# Changing a minibinder against a Sporocytophaga thioredoxin domain-containing protein

The target is a thioredoxin domain-containing protein from Sporocytophaga.

Target sequence: MTLLAICFAVCSFAQKNKAFPELSGVTVDGQTVTLPASTKGKYTLVGIAFSKKAEEDLTSWMNPMLNTFRPGNKKANVLIPEYDVNMYFVPMFTGLNKAAAATAMKKTKESLDKRLHQHVVFYKGDMDNYKDPLQLKDKEIPYFFVLDPDGNIVLTLKGKYTDEKMESIEEILE

Starting binder: SAAEEAEDLIEDLYELMYWFRVALKELIASGGNDPEEIRFLREIGAAIQRAMARIAEKMREVAEENQ

Here is the predicted structure of the unmutated complex.
């Protein structure tokens, strides 16, 4: 009983991480990105927003993510390895709002930092395949997921950027 | 419920109006006759009309549920 109960409880805590549901989108330059297939072999950071309000908060992550994972200066030429991760920010246009996706993509291409063009991925489609699997309960905030090299979710974070949230991500990546 | 669905549609309408205004500004900036910008504006306008029609339908359903 005791040994069996301990074994059962350990299995419950070691519950398998859930695969990120398949999501295909397009960058502002027209490149197709398919998650998680495009991410295999590396950790992947995926931010999702499915309302205008959430998109505004999603933006708060962009500069910190670039500074941490895609630094633009040549200090990285020092022999200190950088994190080698995939990074995506996914505004989702669903339901009637699908009609606005083209306008949003064009506006974003005009204003977005060029370094982010390959990292912002527009989704246009149904939301039903994502709400329950990703537990997207609050449409007014962004959700961030860390995917392991097999495309499984190992961390979920909610809301706008904070340094504490970045520390949580870095602890996973170590 | 029909009332909750109507509230969701109202939120969709607000977001569509935001993008409609963005598309209108882009059309004006292009001189008023860019076919791509006209198409974008028409697509969002059609979605706004559909949102309004669906809201009206849900309002009728709420009225019937309260009989």
């Amino acid at each position: 009983m005791t040994l069996l109960a301990i074994c059962f409880a350990v299995c419950s805590f070691a519950q398998k991480n859930k695969a990120f549901p398949e999501l295909s989108g397009v960058t502002v330059d027209g490149q197709t990105v398919t998650l998680p297939a495009s991410t295999k072999g590396k950790y992947t950071l995926v931010g999702i927003a499915f309302s205008k309000k959430a998109e505004e908060d999603l933006t708060s992550w962009m500069n910190p993510m670039l500074n941490t994972f895609r630094p633009g200066n040549k200090k990285a030429n020092v022999l200190i390895p950088e994190y080698d991760v995939n990074m995506y920010f996914v505004p989702m246009f669903t339901g009637l709002n699908k009609a606005a996706a083209a306008t949003a993509m064009k506006k974003t291409k005009e204003s977005l930092d060029k370094r982010l063009h390959q990292h912002v991925v527009f989704y246009k489609g149904d939301m039903d395949n994502y709400k329950d699997p990703l537990q997207l309960k609050d449409k007014e905030i962004p959700y961030f997921f860390v995917l392991d090299p097999d495309g499984n979710i190992v961390l979920t974070l909610k809301g706008k950027y904070t340094d504490e949230k970045m520390e949580s991500i870095e602890e996973i990546l170590e | 419920s029909a009332a909750e669905e109507a509230e969701d549609l109202i939120e969709d309408l607000y977001e569509l109006m935001y993008w409609f205004r963005v598309a209108l500004k882009e059309l004006i900036a292009s001189g008023g006759n860019d076919p791509e910008e006209i198409r974008f504006l028409r697509e969002i306008g059609a979605a706004i009309q559909r949102a309004m029609a669906r809201i009206a339908e849900k309002m009728r359903e709420v009225a019937e549920e309260n009989q």

All structures and effects on binding here are a model's predictions, and none has been measured.

## Y18D/W19V/A23H

Problem: On the binder's first helix, Tyr18 rests against target Lys52, Trp19 touches target Lys52, Phe93, Ala100 and Ala104, and Ala23 grazes target Thr103. After Y18D/W19V/A23H, does predicted binding go down?

Solution: Yes, sharply, and the model cannot place the binder reliably. Removing two aromatic rings probably costs much of the contact surface, though no single change can be blamed. The starting design remains the current lead.

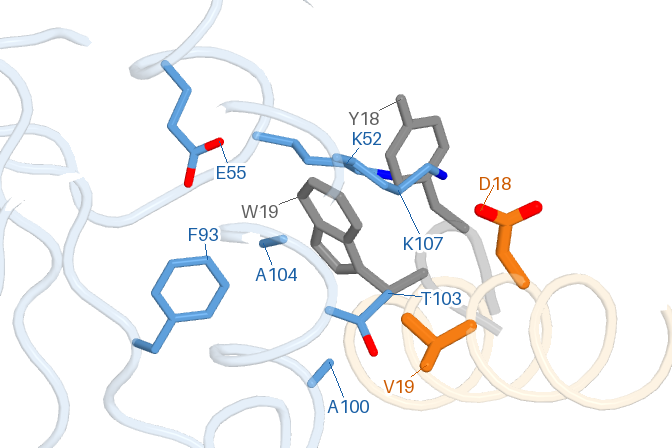
W19V and Y18D near target Lys52, Phe93 and Ala100, with old side chains gray, new ones orange and target residues blue. The close-ups each come from a single predicted structure, whose polar contacts are dashed; the text follows the consensus of the predictions, so the two can differ.

## W19I

Problem: Binder Trp19 spans target Lys52, Phe93, Ala100 and Ala104. What is the expected affinity change for W19I alone?

Solution: A large decrease. Isoleucine keeps target Lys52 and Ala100 but loses Phe93 and Ala104. The binder shifts, and its Asp12 and Glu15 lose their hydrogen bonds to target Asn97. Being hydrophobic is apparently insufficient here without the breadth of tryptophan's rings.

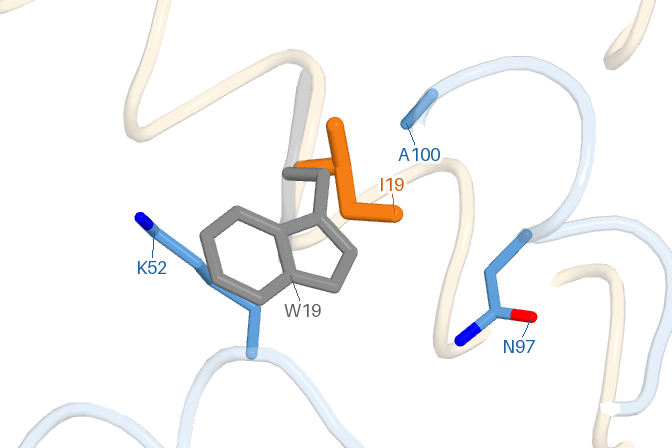
W19I near target Lys52, Asn97 and Ala100, with the old binder laid onto the new pose.

## L16P/Y18V/E43K

Problem: Binder Leu16 meets target Leu96, binder Tyr18 meets target Lys52, and Glu43, on the binder's second helix, brushes target Ala99. Would L16P/Y18V/E43K be predicted to lose grip?

Solution: Yes, its modelled grip loosens greatly, leaving no trustworthy arrangement. Proline lacks the backbone hydrogen that a helix needs, making it a plausible culprit, but the lost ring and reversed charge may also matter.

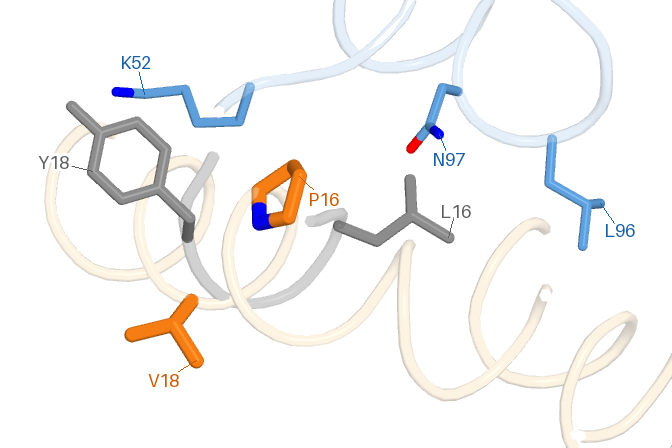
Y18V and L16P, laid onto the earlier pose, near target Lys52, Leu96 and Asn97.

## L16F/F40W/E43L

Problem: Binder Leu16 touches target Leu96, while binder Phe40 lies against target Ala102 and binder Glu43 skims target Ala99. With L16F/F40W/E43L, would predicted binding get stronger?

Solution: No, it would weaken greatly, and the docking becomes uncertain. Two larger rings may crowd the interface, although this candidate cannot separate their effects.

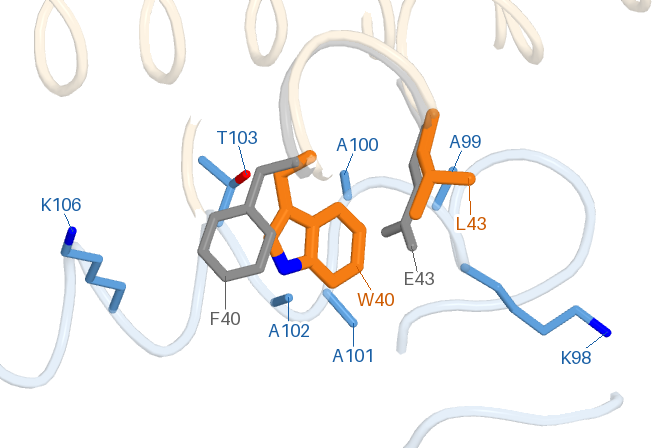
F40W and E43L, laid onto the earlier pose, near target Ala99, Ala102 and Thr103.

## E11P/F40G/A51V

Problem: Binder Glu11 and Ala51 lightly touch target Lys139 and Leu96, respectively, and binder Phe40 covers target Ala102. Does E11P/F40G/A51V lower predicted binding?

Solution: Yes, by a lot. Binder Val51 gains contact with target Leu96, but binder Pro11 makes no lasting contact and Gly40 only grazes target Thr103. Proline and glycine both tend to destabilize helices, which may outweigh the added packing.

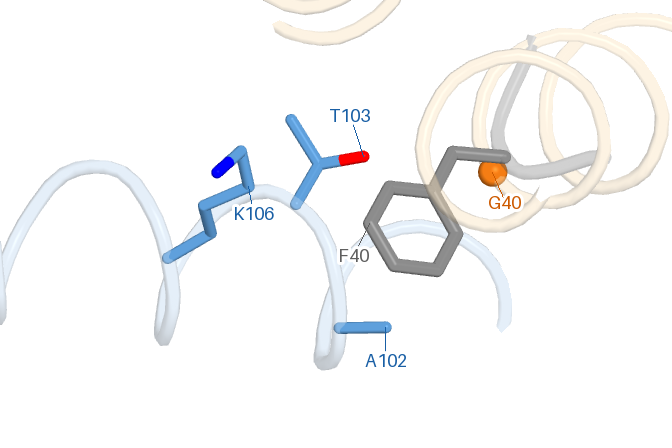
F40G near target Ala102, Thr103 and Lys106.

## E15D

Problem: Glu15, on the binder's first helix, touches target Ser51 and Lys52 and hydrogen-bonds to the Lys52 backbone and to Asn97. What affinity change is expected for E15D?

Solution: An increase, and this candidate becomes the current lead. Aspartate keeps its contact and backbone bond with target Lys52 but gives up Ser51 and Asn97, while binder Leu16 now reaches target Asn97. The shorter, less flexible acid may hold the backbone bond more easily, though the contacts alone do not explain the gain.

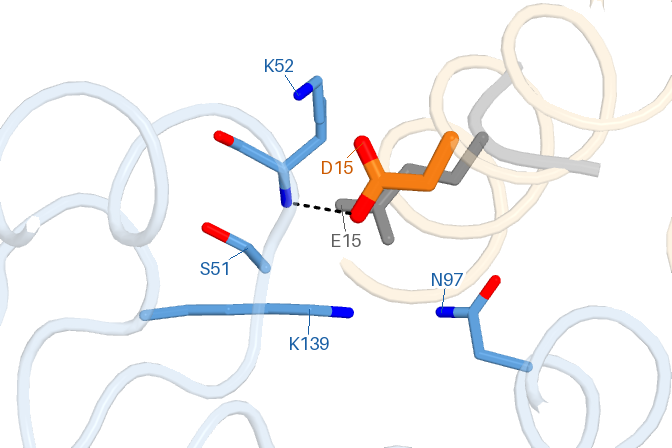
E15D near target Ser51, Lys52 and Asn97.

## A47N

Problem: Ala47, on the binder's second helix, sits just within reach of target Leu96 and Ala99. Would A47N loosen the modelled grip?

Solution: Yes, it would loosen. Asparagine touches target Leu96 and hydrogen-bonds to its backbone, but binder Asp12 loses its bond to target Asn97, and binder Val22 leaves target Thr103. Fitting the larger polar group seems to disturb contacts elsewhere, so a new hydrogen bond need not be a net gain.

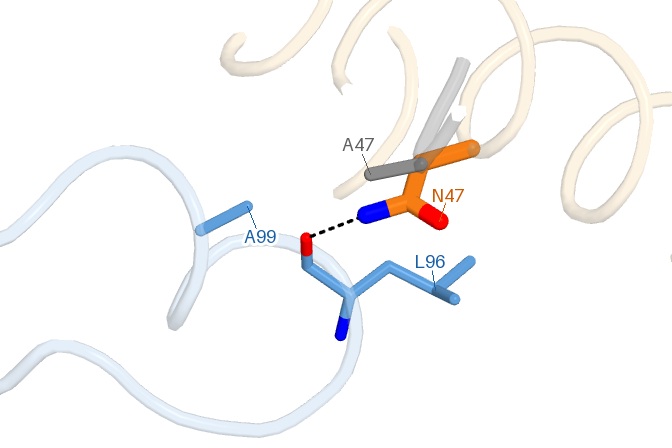
A47N near target Leu96 and Ala99.

## D12S

Problem: Binder Asp12 hydrogen-bonds to target Asn97 and forms a salt bridge with target Lys139. If the binder carried D12S, would predicted binding strengthen?

Solution: No, it would stay about the same. Serine loses the salt bridge but keeps the bond to target Asn97, which binder Asp15 now bonds to as well. That may compensate for the missing charge. The current lead keeps Asp12.

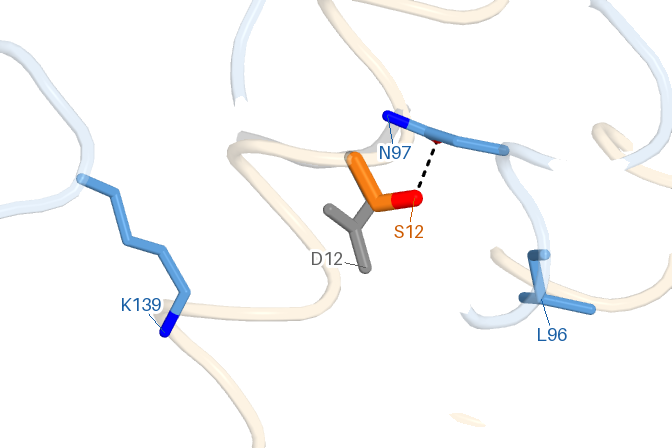
D12S near target Leu96, Asn97 and Lys139.

## M52R

Problem: Met52, on the binder's second helix, has no consistent contact with the target. After M52R, does predicted binding drop?

Solution: No, it stays level. Arginine finds no steady partner either, so its charge probably has little to act on. The change is not kept.

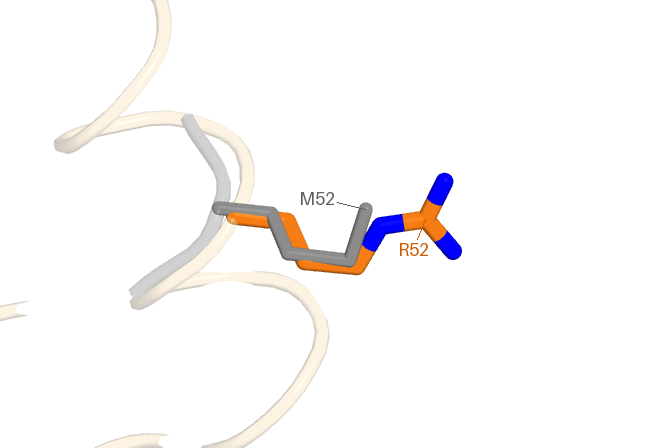
M52R, with no target residue close enough to be drawn.

## E11Q/A23V/I44V

Problem: In the current lead, binder Glu11 lies near the like charge of target Glu140, binder Ala23 grazes target Thr103, and binder Ile44 rests on target Ala100. What is the expected effect of E11Q/A23V/I44V on affinity?

Solution: A large decrease. Binder Gln11 touches target Lys139 and hydrogen-bonds to Glu140, and binder Val23 presses on target Thr103. However, binder Val44 has only faint contacts, binder Trp19 loses target Phe93, and binder Glu37 loses its salt bridge to target Lys106. Added bulk at 23 and reduced bulk at 44 may unseat the helices, but neither is isolated.

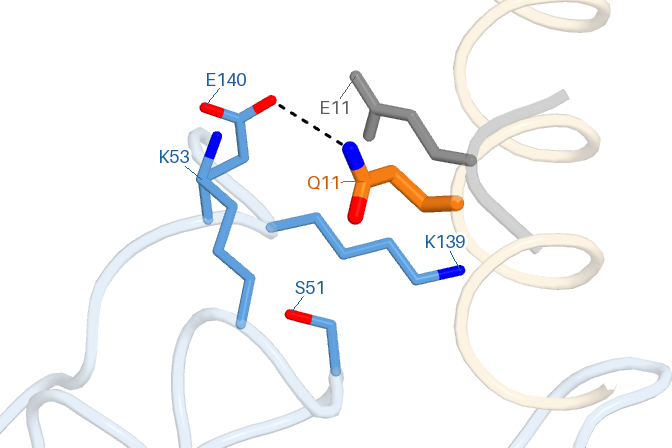
E11Q near target Lys139 and Glu140.

## F40I

Problem: Binder Phe40 leans on target Ala102. Would F40I alone be predicted to lose grip?

Solution: No, its modelled grip stays about the same. Isoleucine only skims target Ala102 and Thr103, while binder Ile44 gains target Ala99 and binder Glu26 forms a salt bridge with target Lys106. The ring appears dispensable, and the current lead is unchanged.

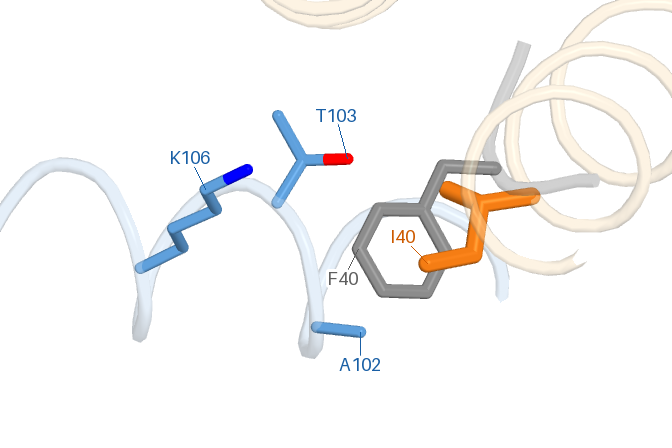
F40I near target Ala102, Thr103 and Lys106.

## V22I/F40I/R50N

Problem: Binder Val22 contacts target Thr103 and Lys107, binder Phe40 contacts target Ala102, and binder Arg50 contacts target Leu96. Would V22I/F40I/R50N strengthen predicted binding?

Solution: No, it would remain about level, so the candidate is set aside. Binder Ile22 and Asn50 keep their predecessors' partners, and Ile40 again touches lightly. These positions seem to allow some variation in size.

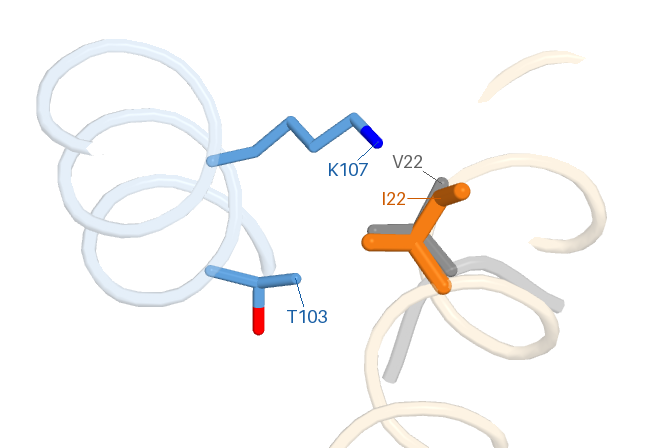
V22I near target Thr103 and Lys107.

## L16H

Problem: Binder Leu16 nestles against target Leu96 and Asn97. Does predicted binding go down after L16H?

Solution: Yes, steeply, with no dependable placement of the binder. A rigid, polar ring probably suits target Leu96 poorly. The earlier candidates with proline or phenylalanine here also fit a preference for leucine's shape, though both carried other changes.

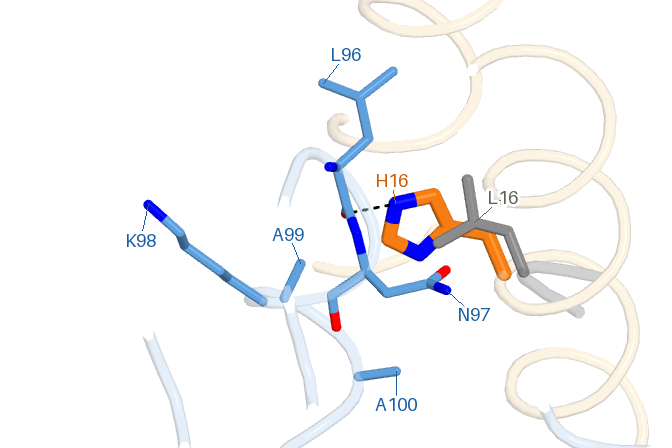
L16H near target Leu96, Asn97 and Ala100.

## E11I/E26N/F40I

Problem: Binder Glu11 and Glu26 sit near the like charges of target Glu140 and Glu110, respectively, and binder Phe40 touches target Ala102. What affinity change is expected for E11I/E26N/F40I?

Solution: An increase, and all three changes enter the current lead. Binder Ile11 lies against target Lys139 and Glu140, binder Asn26 meets target Lys106, and Ile40 keeps only light contact. Binder Trp19 also gains target Thr103 and Lys107.

F40I alone made little difference, so relief of charge repulsion and new packing at 11 and 26 are the likelier causes, though their shares are unknown. Removing a charge is no guarantee, as the candidate containing E11Q shows.

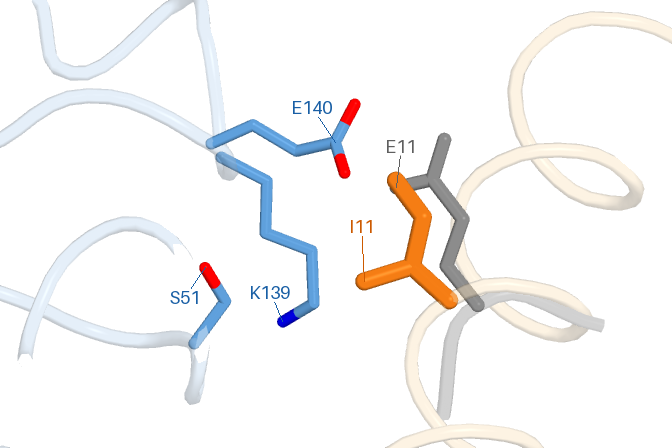
E11I near target Ser51, Lys139 and Glu140.

## D12S with Ile11, Asn26 and Ile40

Problem: Binder Asp12 still bonds to target Asn97 and pairs with target Lys139. In this background, would D12S loosen the predicted grip?

Solution: No, it stays about the same. Serine now hydrogen-bonds to target Lys139, while binder Asp15 takes over the bond to target Asn97. These polar partners seem able to trade roles. Asp12 is retained.

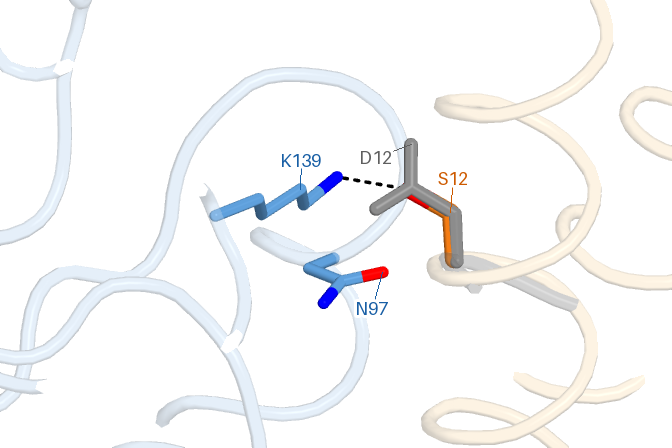
D12S near target Asn97 and Lys139.

## A23R

Problem: Binder Ala23 makes only glancing contact with target Thr103. With A23R, would predicted binding get stronger?

Solution: No, it would weaken greatly, and the model finds no convincing complex. Arginine may be too large, and it brings positive charge near target Lys106 and Lys107. Crowding would also fit the earlier candidates with histidine or valine here, so a light contact need not mean spare room.

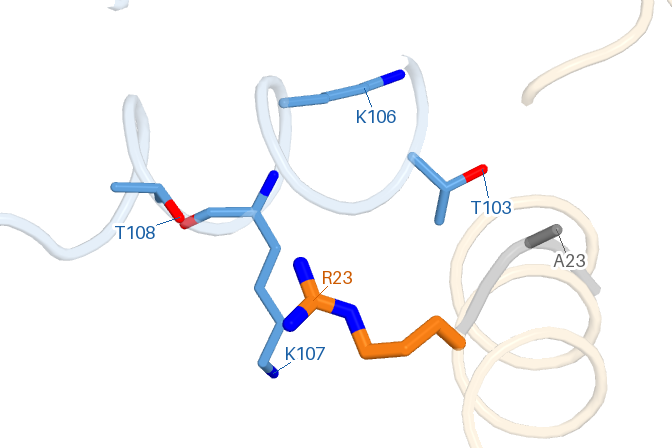
A23R, laid onto the earlier pose, near target Thr103, Lys106 and Lys107.

## E7R

Problem: Glu7, early in the binder's first helix, has no lasting target partner. Does E7R reduce predicted binding?

Solution: No, it stays level. Arginine likewise makes no steady contact, so the charge reversal is probably too remote to matter. The current lead stands.

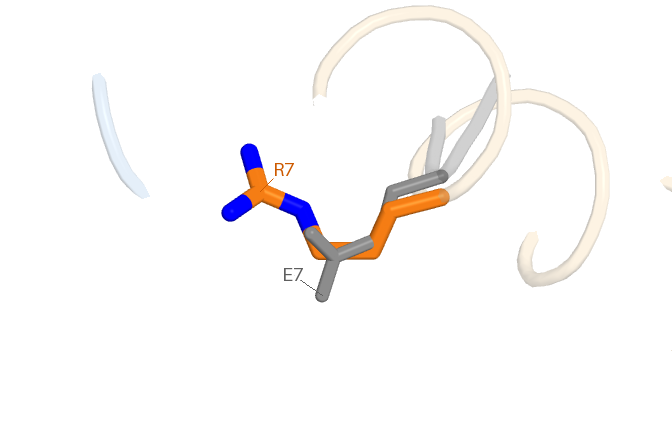
E7R, with no target residue near enough to be drawn.

## E43L

Problem: Binder Glu43 brushes target Ala99. What affinity change is expected for E43L alone?

Solution: None to speak of, and it is not kept. Leucine makes fuller contact with target Ala99, but that small surface may offer little reward. This points toward L16F or F40W as the trouble in L16F/F40W/E43L, although the background differs.

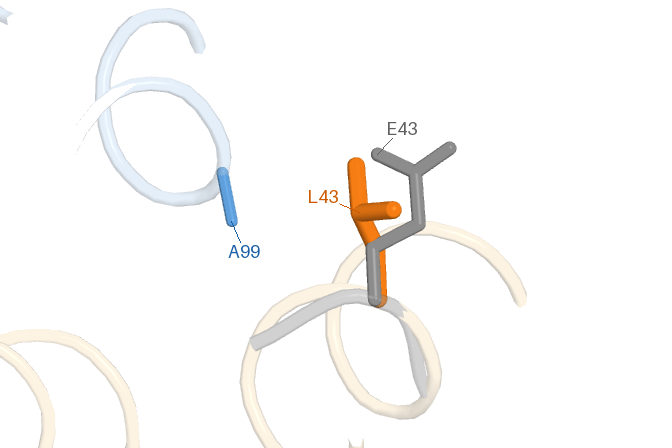
E43L near target Ala99.

## What this target wants from a binder

The best design carries E11I/E15D/E26N/F40I. It is predicted to bind better than the starting design, with a confidently modelled interface.

Final binder: SAAEEAEDLIIDLYDLMYWFRVALKNLIASGGNDPEEIRILREIGAAIQRAMARIAEKMREVAEENQ

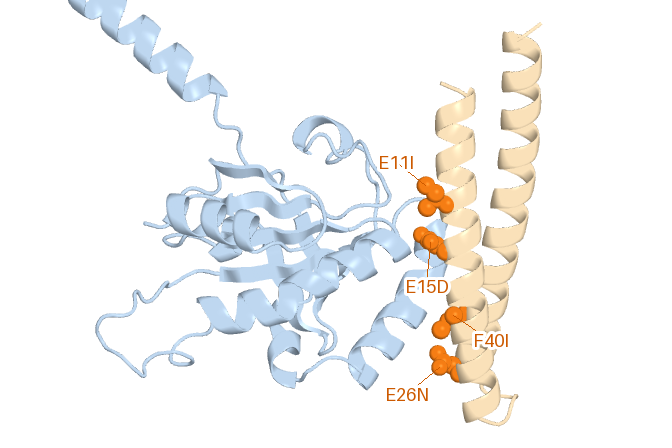
The whole final complex, with the target pale blue, the binder pale orange and side chains that differ from the start as orange spheres.

The predictions favor a broad aromatic side chain at binder position 19, where tryptophan spans target Lys52, Phe93, Ala100, Thr103, Ala104 and Lys107. They also favor leucine at 16 against target Leu96, a short acid at 15 bonding to the target Lys52 backbone, and small alanines at 23 and 47. Binder Tyr18 and Ile44 look worth keeping, though neither is changed alone.

Around this center, the model prefers uncharged residues at binder positions 11 and 26, near target Glu140 and Glu110, on the evidence of one combined candidate. Binder position 12 accepts aspartate or serine for hydrogen bonding, and 22 and 40 accept more than one hydrophobic side chain. Binder Asp8 and Glu37 form salt bridges with target Lys131 and Lys106, but their importance is untested.

The predictions argue against shrinking binder Trp19, putting a ring at 16, enlarging the alanines at 23 and 47 and, less directly, placing proline or glycine within the helices. The changes tried at binder positions 7, 43 and 52 alone offer no predicted gain.